Mutating an antibody against a DUF7674 domain

The target is a DUF7674 domain-containing protein from Actinomycetes: MQLVSDLVTRIPEFRRTYETHVFHQGGVLPHVFFWDVVQDTVRSFLGEAPDAADWRRTLDFLEEQSARGVLGIDEVIVTSFLGDLPSPQEPGHAIVEQLGPVMAAKFVRIRPLG

The starting binder is an antibody Fv: VH: QVQLQQSDAELVKPGASVKISCKASGYDVTLDAMHWVKQKPEQGLEWIGYILFFFGDAKYNEKFKGKATLTADKSSSTAYMQLNSLTSEDSAVYFCKMNVRGYWGQGTTLTVSS VL: DIVMTQSQKFMSTSLGNRVSVTCKASQNVNNYLAWFQQKPGQSPKTLIYSATNRQSGVPDRFTGSGSGTDFTLTINNVQSEDLAEYFCQQSHSPPATFGGGTKLEIK

Here is the predicted structure of the unmutated complex.
């Protein structure tokens, strides 16, 4: 899972999330880990988690990785991050408007109604 | 198919050290942890700690700090546990395991005999 | 340390019956609870993770339930190969800790 290791290396605030996840699960379960990434990112966006990774840095990292066009990496971003962003009725849905152009295009394809 | 192959049984004298290995095959272990568990027939199972393949960091049950040292070689997908200053209380079966795949090694029996 | 208690050390049943193995945590462990099966002379095998999720290759007659402090492993339609000892383990807070085990006998 190169995407996970690159995220944790580049954004050190995710190191604690990674270590906690590994202890709870005994290793990395990608969908479960990215659920935590989504939650940390949305809470940061809402100003509710000052110790979490800055949501701008996380979105910038994921936009950069998504733009590379590497099939395996991009599939994880689409299914495990974009797909799990808040629905229109949930707090933090406005973060969808902050996606970079590459991820925004992919988000519209998988969730055309928002 | 994931397999965890542990090194052979050991018979040693008090005061010695041993190094038990656990080799994973059929799976990319890079982002996972290898856990170690001690089992004595009438005392049940005790968690010793884990080693992270990617970072090389270990986390220990306080009970085993100074007794056990966990290391890993991700290029060979092999984890190691060294047990120091052995006494008869260290006689047990030791397992490695990976929770993500639900696999356990076959166990390594350690007998410390005076 | 979080103490995991399996109050029944031994249970006996007949083929086809339903049995329940219980596990109680001394404090909240959310759903970070696993169940293992260990047959005589063998390594443990993971049955259930995250309290309720069946591991790949485990028959659907094994189910896990509960959250927080009270957990149950249920074996429906008990088969002869279910002769084993069953352990719970929490992975909520270090150190990870195991229950004392429950040995299932089949008449």
């Amino acid at each position: 899972m190169q995407l996970v290791s690159d995220l944790v290396t580049r954004i050190p605030e995710f190191r604690r999330t990674y270590e906690t996840h590994v202890f709870h699960q005994g290793g990395v379960l990608p969908h479960v880990f990215f659920w935590d990434v989504v939650q940390d990112t949305v809470r940061s966006f809402l100003g509710e988690a000052p110790d979490a990774a800055d949501w701008r840095r996380t979105l910038d990292f994921l936009e950069e990785q998504s733009a590379r066009g590497v099939l395996g990496i991009d599939e994880v971003i689409v299914t495990s991050f974009l797909g799990d962003l808040p629905s229109p009725q949930e707090p933090g849905h406005a973060i969808v408007e902050q996606l970079g152009p590459v991820m925004a295009a992919k988000f519209v394809r998988i969730r055309p109604l928002g | 198919q994931v397999q965890l192959q542990q090194s052979d049984a050991e018979l040693v004298k008090p005061g010695a050290s041993v190094k038990i290995s656990c080799k994973a095959s059929g799976y990319d272990v890079t982002l996972d942890a290898m856990h170690w568990v001690k089992q004595k027939p009438e005392q049940g199972l005790e968690w010793i700690g884990y080693i992270l393949f990617f970072f090389g960091d270990a986390k220990y049950n306080e009970k085993f700090k100074g007794k056990a040292t966990l290391t890993a070689d991700k290029s060979s997908s092999t984890a190691y546990m060294q047990l120091n200053s052995l006494t008869s209380e260290d006689s047990a079966v030791y397992f490695c395991k990976m929770n993500v795949r639900g696999y356990w090694g076959q166990g390594t029996t350690l007998t410390v005999s005076s | 340390d979080i103490v995991m208690t399996q109050s029944q050390k031994f249970m006996s049943t007949s083929l086809g019956n339903r049995v329940s193995v219980t596990c109680k945590a001394s404090q909240n462990v959310n759903n970070y609870l696993a169940w293992f099966q260990q047959k005589p002379g063998q390594s443990p095998k993971t049955l259930i993770y995250s309290a309720t999720n069946r591991q790949s290759g485990v028959p659907d007659r094994f189910t896990g339930s509960g959250s927080g402090t009270d957990f149950t492993l249920t074996i429906n339609n008990v088969q002869s190969e279910d002769l084993a000892e069953y352990f719970c383990q929490q992975s909520h807070s270090p150190p990870a800790t195991f229950g004392g085990g429950t040995k299932l006998e089949i008449k």

The site spans helical target residues from Ser5 to Gln25, plus loop residues Met1 and Gly26 to Leu29. Numbering runs sequentially along each chain, not by an antibody scheme. All structures and binding effects here are computed, and none is measured.

The starting design has no reliable pose, so no contacts can be assigned to the residues replaced by the first step's heavy-chain A33S, F55N and D57L. With these mutations, predicted affinity is lower. The pose stays uncertain, offering no explanation, and all three are dropped.

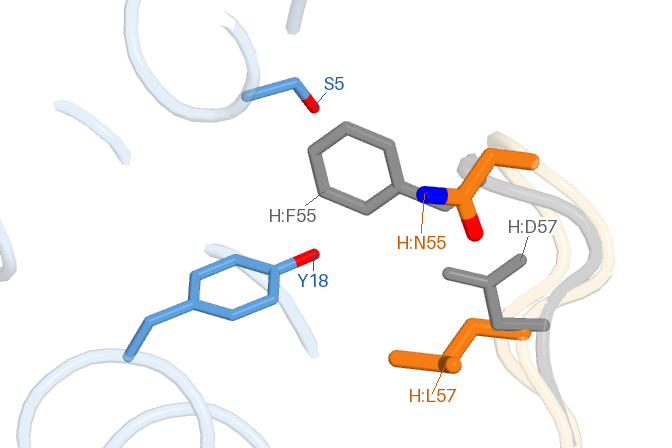
Heavy-chain F55N and D57L near target Ser5 and Tyr18, with the old binder overlaid on the new pose, old side chains gray, new ones orange and target residues blue. Only one of the repeated predictions is pictured each time, with dashes for its possible hydrogen bonds; the description keeps to bonds found in a majority of the models.

Heavy-chain D28G removes a charge from CDR-H1, again with no known contacts. Predicted affinity improves over the start, and the mutation stays. A pose emerges, though Gly28 makes no consistent target contact. Glycine may act indirectly, letting the loop settle differently.

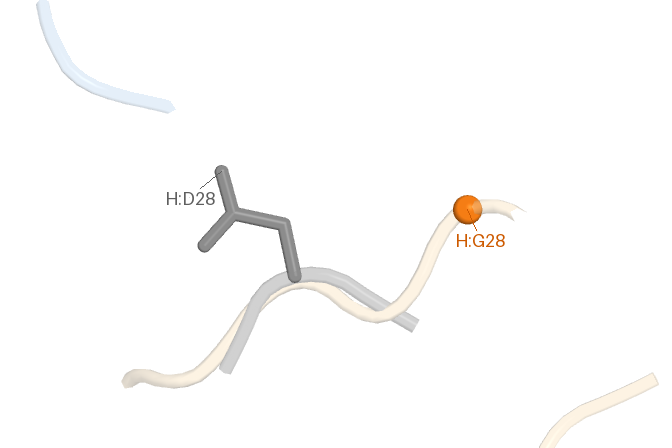
Heavy-chain D28G, overlaid on the new pose, with no target residue close enough to draw.

Heavy-chain G102K replaces a CDR-H3 glycine that has no regular contact with the target. It makes the modelled binder far weaker, and the pose becomes unreliable. Lysine may crowd the loop or disfavor a backbone shape that glycine allows.

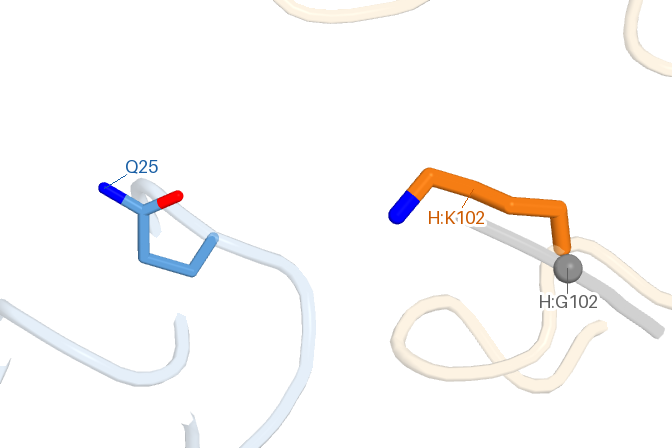
Heavy-chain G102K beside target Gln25.

Heavy-chain N99S shortens a CDR-H3 residue that grazes target Gln25, Gly26 and Gly27. This is probably a worse binder. Ser99 packs against target Gly26, so the closer contact does not account for the loss, and asparagine stays.

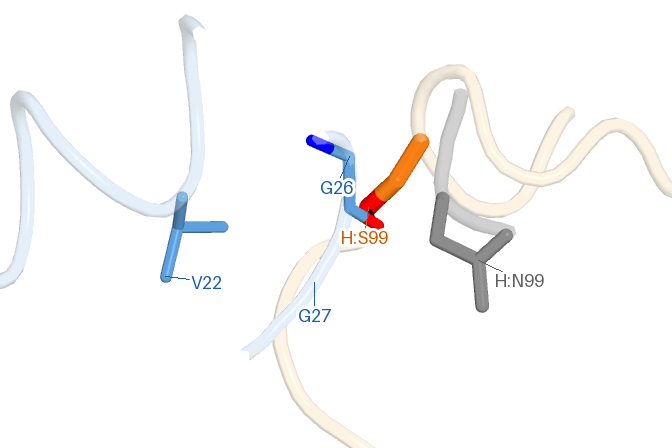
Heavy-chain N99S, overlaid on the new pose, with target Val22, Gly26 and Gly27.

Heavy-chain Y50G removes a CDR-H2 ring that rests on target Val22 and Phe23. Once it is gone, affinity is expected to be much lower. No dependable pose remains, plausibly because glycine leaves this hydrophobic patch uncovered.

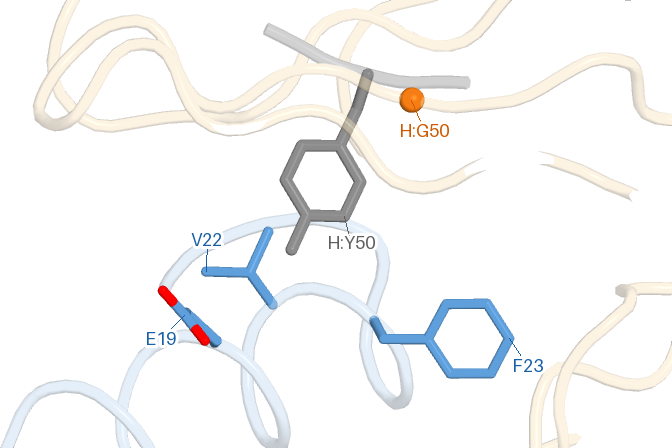
Heavy-chain Y50G with target Glu19, Val22 and Phe23.

Light-chain S93N enlarges a CDR-L3 residue that just brushes target Phe23. Predicted affinity falls far below the best design so far, and the pose is lost. So faint a contact explains little, though asparagine might disturb the loop.

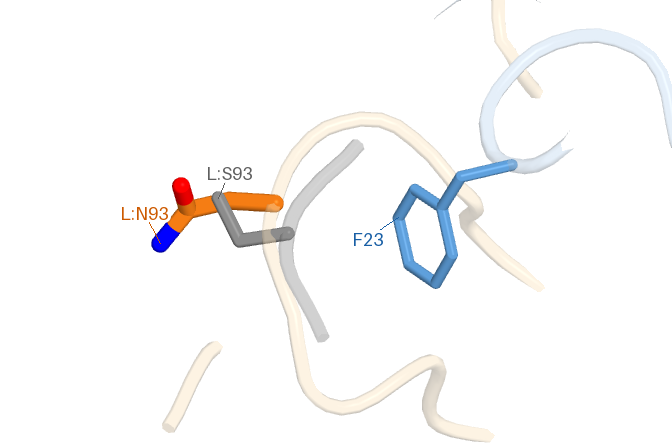
Light-chain S93N beside target Phe23.

The next step combines heavy-chain H35F, F55Y and D57T. His35 packs on target Gly26 and hydrogen-bonds to its backbone, while Phe55 lies against target Val8, Arg15 and Tyr18. Asp57 forms a salt bridge with target Arg15 but sits near the like charge of Glu19. Together, the mutations make the modelled binder stronger, and all are carried forward.

Phe35 still packs on target Gly26, Tyr55 keeps target Arg15 and Tyr18, and Thr57 hydrogen-bonds to that arginine. Heavy-chain Leu52 also shifts from target Tyr18 to Glu19. Relieving charge repulsion may help, but this step cannot apportion credit.

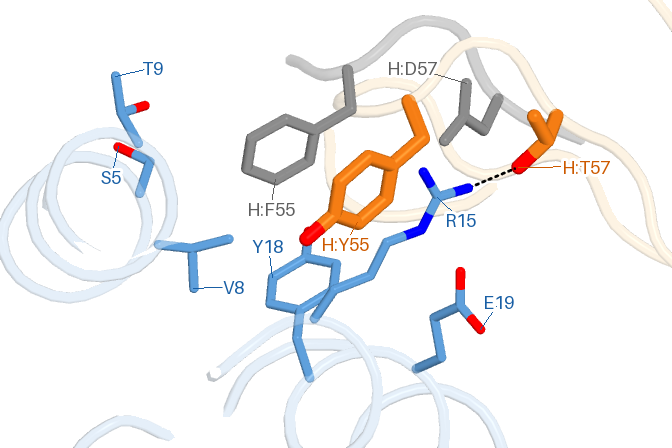
Heavy-chain F55Y and D57T with target Ser5, Val8, Thr9, Arg15, Tyr18 and Glu19.

Heavy-chain L52W and Y55F come with light-chain S91F. Leu52 packs on target Glu19 and Val22, Tyr55 on target Arg15 and Tyr18, and Ser91 makes two hydrogen bonds with target His24. The result is probably a much worse binder, with no trustworthy pose. Two bulky new rings may overfill the interface, though no single mutation can be blamed.

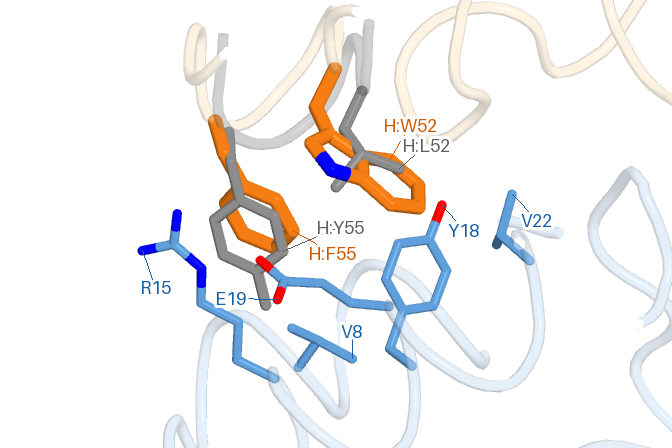
Heavy-chain Y55F and L52W with target Val8, Arg15, Tyr18, Glu19 and Val22.

Heavy-chain F54L trims a CDR-H2 ring lying on target Ser5, Val8 and Thr9. With leucine there, predicted affinity is higher, and the mutation is kept. Leu54 packs on target Tyr18, while light-chain Ser50 gains a hydrogen bond to target Gln25 and light-chain Ser91 reaches target Phe23. The smaller side chain may let the whole antibody seat better.

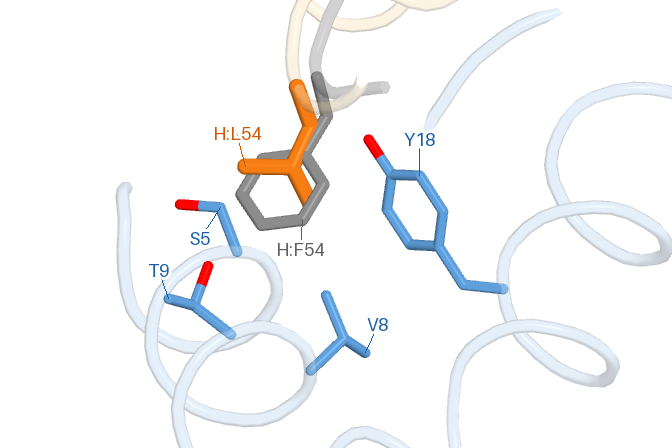
Heavy-chain F54L with target Ser5, Val8, Thr9 and Tyr18.

Heavy-chain Y55F, now alone, takes the hydroxyl off the ring touching target Arg15 and Tyr18. Predicted affinity drops below the best design so far. Phe55 keeps both contacts and, like heavy-chain Leu54, adds target Val8, so lost packing is not the explanation. The hydroxyl may simply suit these partly polar surroundings, and tyrosine stays.

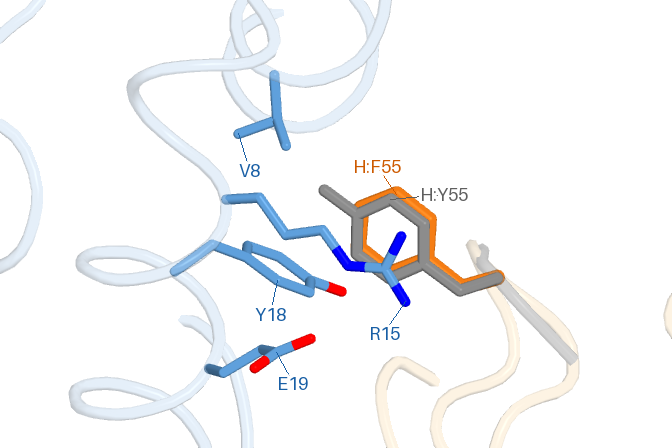
Heavy-chain Y55F with target Val8, Arg15, Tyr18 and Glu19.

Heavy-chain F35W enlarges the ring over target Gly26. It leaves the modelled binder far weaker. Trp35 packs on target Phe23 instead, and two backbone hydrogen bonds vanish: heavy-chain Asp32 to target Val28, and heavy-chain Asn99 to target Gly26. The larger ring probably pushes the target loop away.

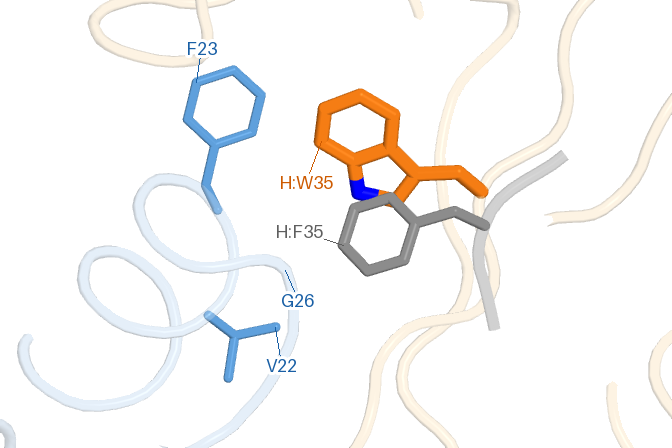
Heavy-chain F35W with target Val22, Phe23 and Gly26.

Heavy-chain F35H restores the original histidine at that same contact with target Gly26. This is likely a much worse binder. His35 hardly reaches the glycine, and heavy-chain Asn99 again loses its backbone bond. With both replacements discarded, the position seems to want a nonpolar ring of phenylalanine's size.

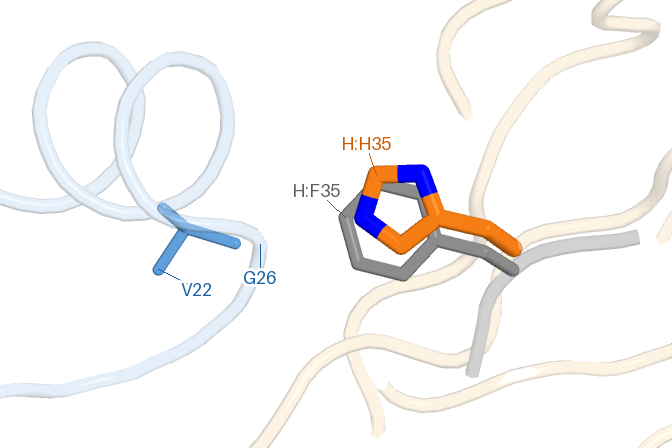
Heavy-chain F35H with target Val22 and Gly26.

Heavy-chain Y50P replaces the tyrosine that now packs on target Phe23. With proline there, expected affinity is much lower and the pose is uncertain. As with glycine, the missing aromatic surface is a likely cause, and proline may also distort the backbone.

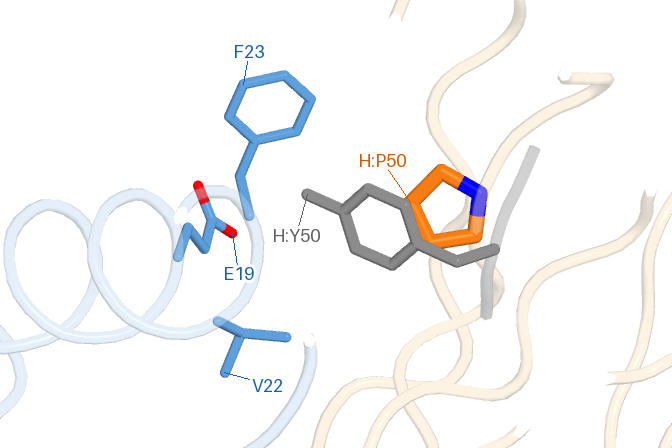
Heavy-chain Y50P with target Glu19, Val22 and Phe23.

Heavy-chain Y55F, at target Arg15 and Tyr18, is next paired with light-chain H92Y and S93E. Both old light-chain residues skim target Phe23, and His92 also grazes target His24. Predicted affinity declines, and the set is dropped.

Tyr92's backbone hydrogen-bonds to target His24, while Glu93 remains marginal. Elsewhere, heavy-chain Asn99 loses its bond to target Gly26 and light-chain Ser50 its bond to target Gln25. Those losses may matter, but Y55F is unfavorable alone, so the light-chain mutations cannot be judged separately.

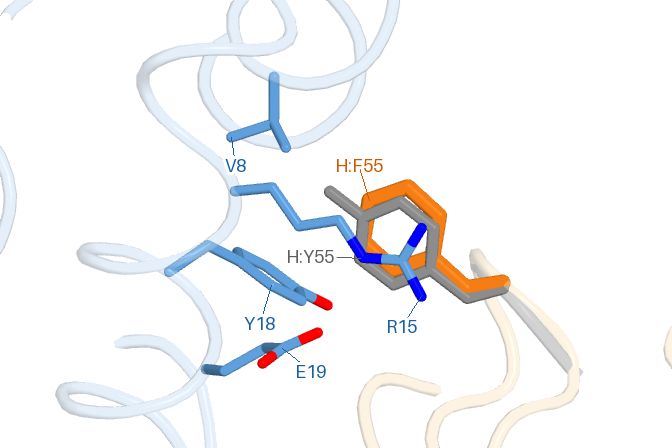
Heavy-chain Y55F with target Val8, Arg15, Tyr18 and Glu19.

Another step joins heavy-chain Y55F and V100P with light-chain Y32W. Tyr55 lies on target Arg15 and Tyr18, Val100 on target Gln25, Gly26, Gly27 and Leu29, and Tyr32 on target His24. The trio makes the modelled binder weaker and is set aside. Trp32 adds target Gln25, but Pro100 reaches only target Gln25 and Gly26. Poorer coverage of the loop may contribute, although Y55F again clouds the comparison.

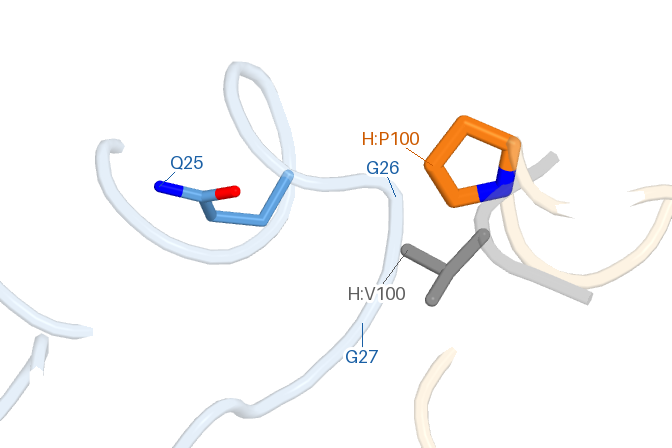
Heavy-chain V100P, overlaid on the new pose, with target Gln25, Gly26 and Gly27.

Heavy-chain N99D adds a charge to a residue that packs on target Gly26 and bonds to it backbone to backbone. This is probably a better binder, and it is kept. Asp99 retains the hydrogen bond without the packing, which does not explain the gain. Given the earlier serine result, a polar side chain of this length may help shape CDR-H3.

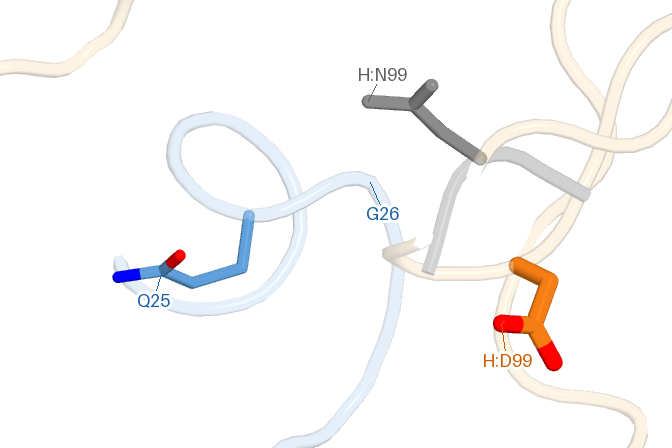
Heavy-chain N99D with target Gln25 and Gly26.

The best design overall carries heavy-chain D28G, H35F, F54L, F55Y, D57T and N99D. It has a confidently modelled interface and is predicted to bind far better than the start: VH: QVQLQQSDAELVKPGASVKISCKASGYGVTLDAMFWVKQKPEQGLEWIGYILFLYGTAKYNEKFKGKATLTADKSSSTAYMQLNSLTSEDSAVYFCKMDVRGYWGQGTTLTVSS VL: DIVMTQSQKFMSTSLGNRVSVTCKASQNVNNYLAWFQQKPGQSPKTLIYSATNRQSGVPDRFTGSGSGTDFTLTINNVQSEDLAEYFCQQSHSPPATFGGGTKLEIK

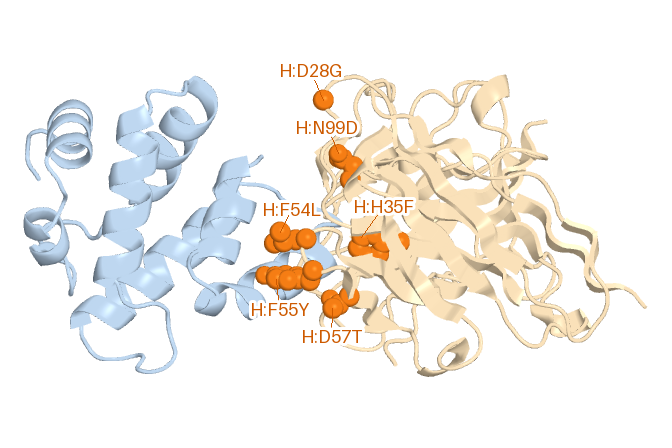
The final complex, target pale blue and binder pale orange, with side chains that differ from the start as orange spheres.

At the target's Gly26 to Leu29 loop, the predictions favor close packing and backbone hydrogen bonds, supplied by heavy-chain Asp32, Phe35, Asp99 and Val100. Target Phe23 takes a hydrophobic surround of heavy-chain Trp47 and Tyr50 with light-chain Pro94 and Ala96. Its neighbor His24 packs against light-chain Tyr32 and hydrogen-bonds with light-chain Ser91 and His92.

Along the target's helices, the modelled preference is for heavy-chain leucines at 52 and 54 and tyrosine at 55, against target Ser5, Arg15, Tyr18, Glu19 and Val22. Heavy-chain Lys59 adds a salt bridge to target Glu19.

The predictions argue against removing the ring at heavy-chain 50 or the hydroxyl at 55, and against tryptophan or histidine at 35, serine at 99, lysine at 102 and asparagine at light-chain 93. They also favor glycine at heavy-chain 28, a reminder that residues without steady target contact can still matter.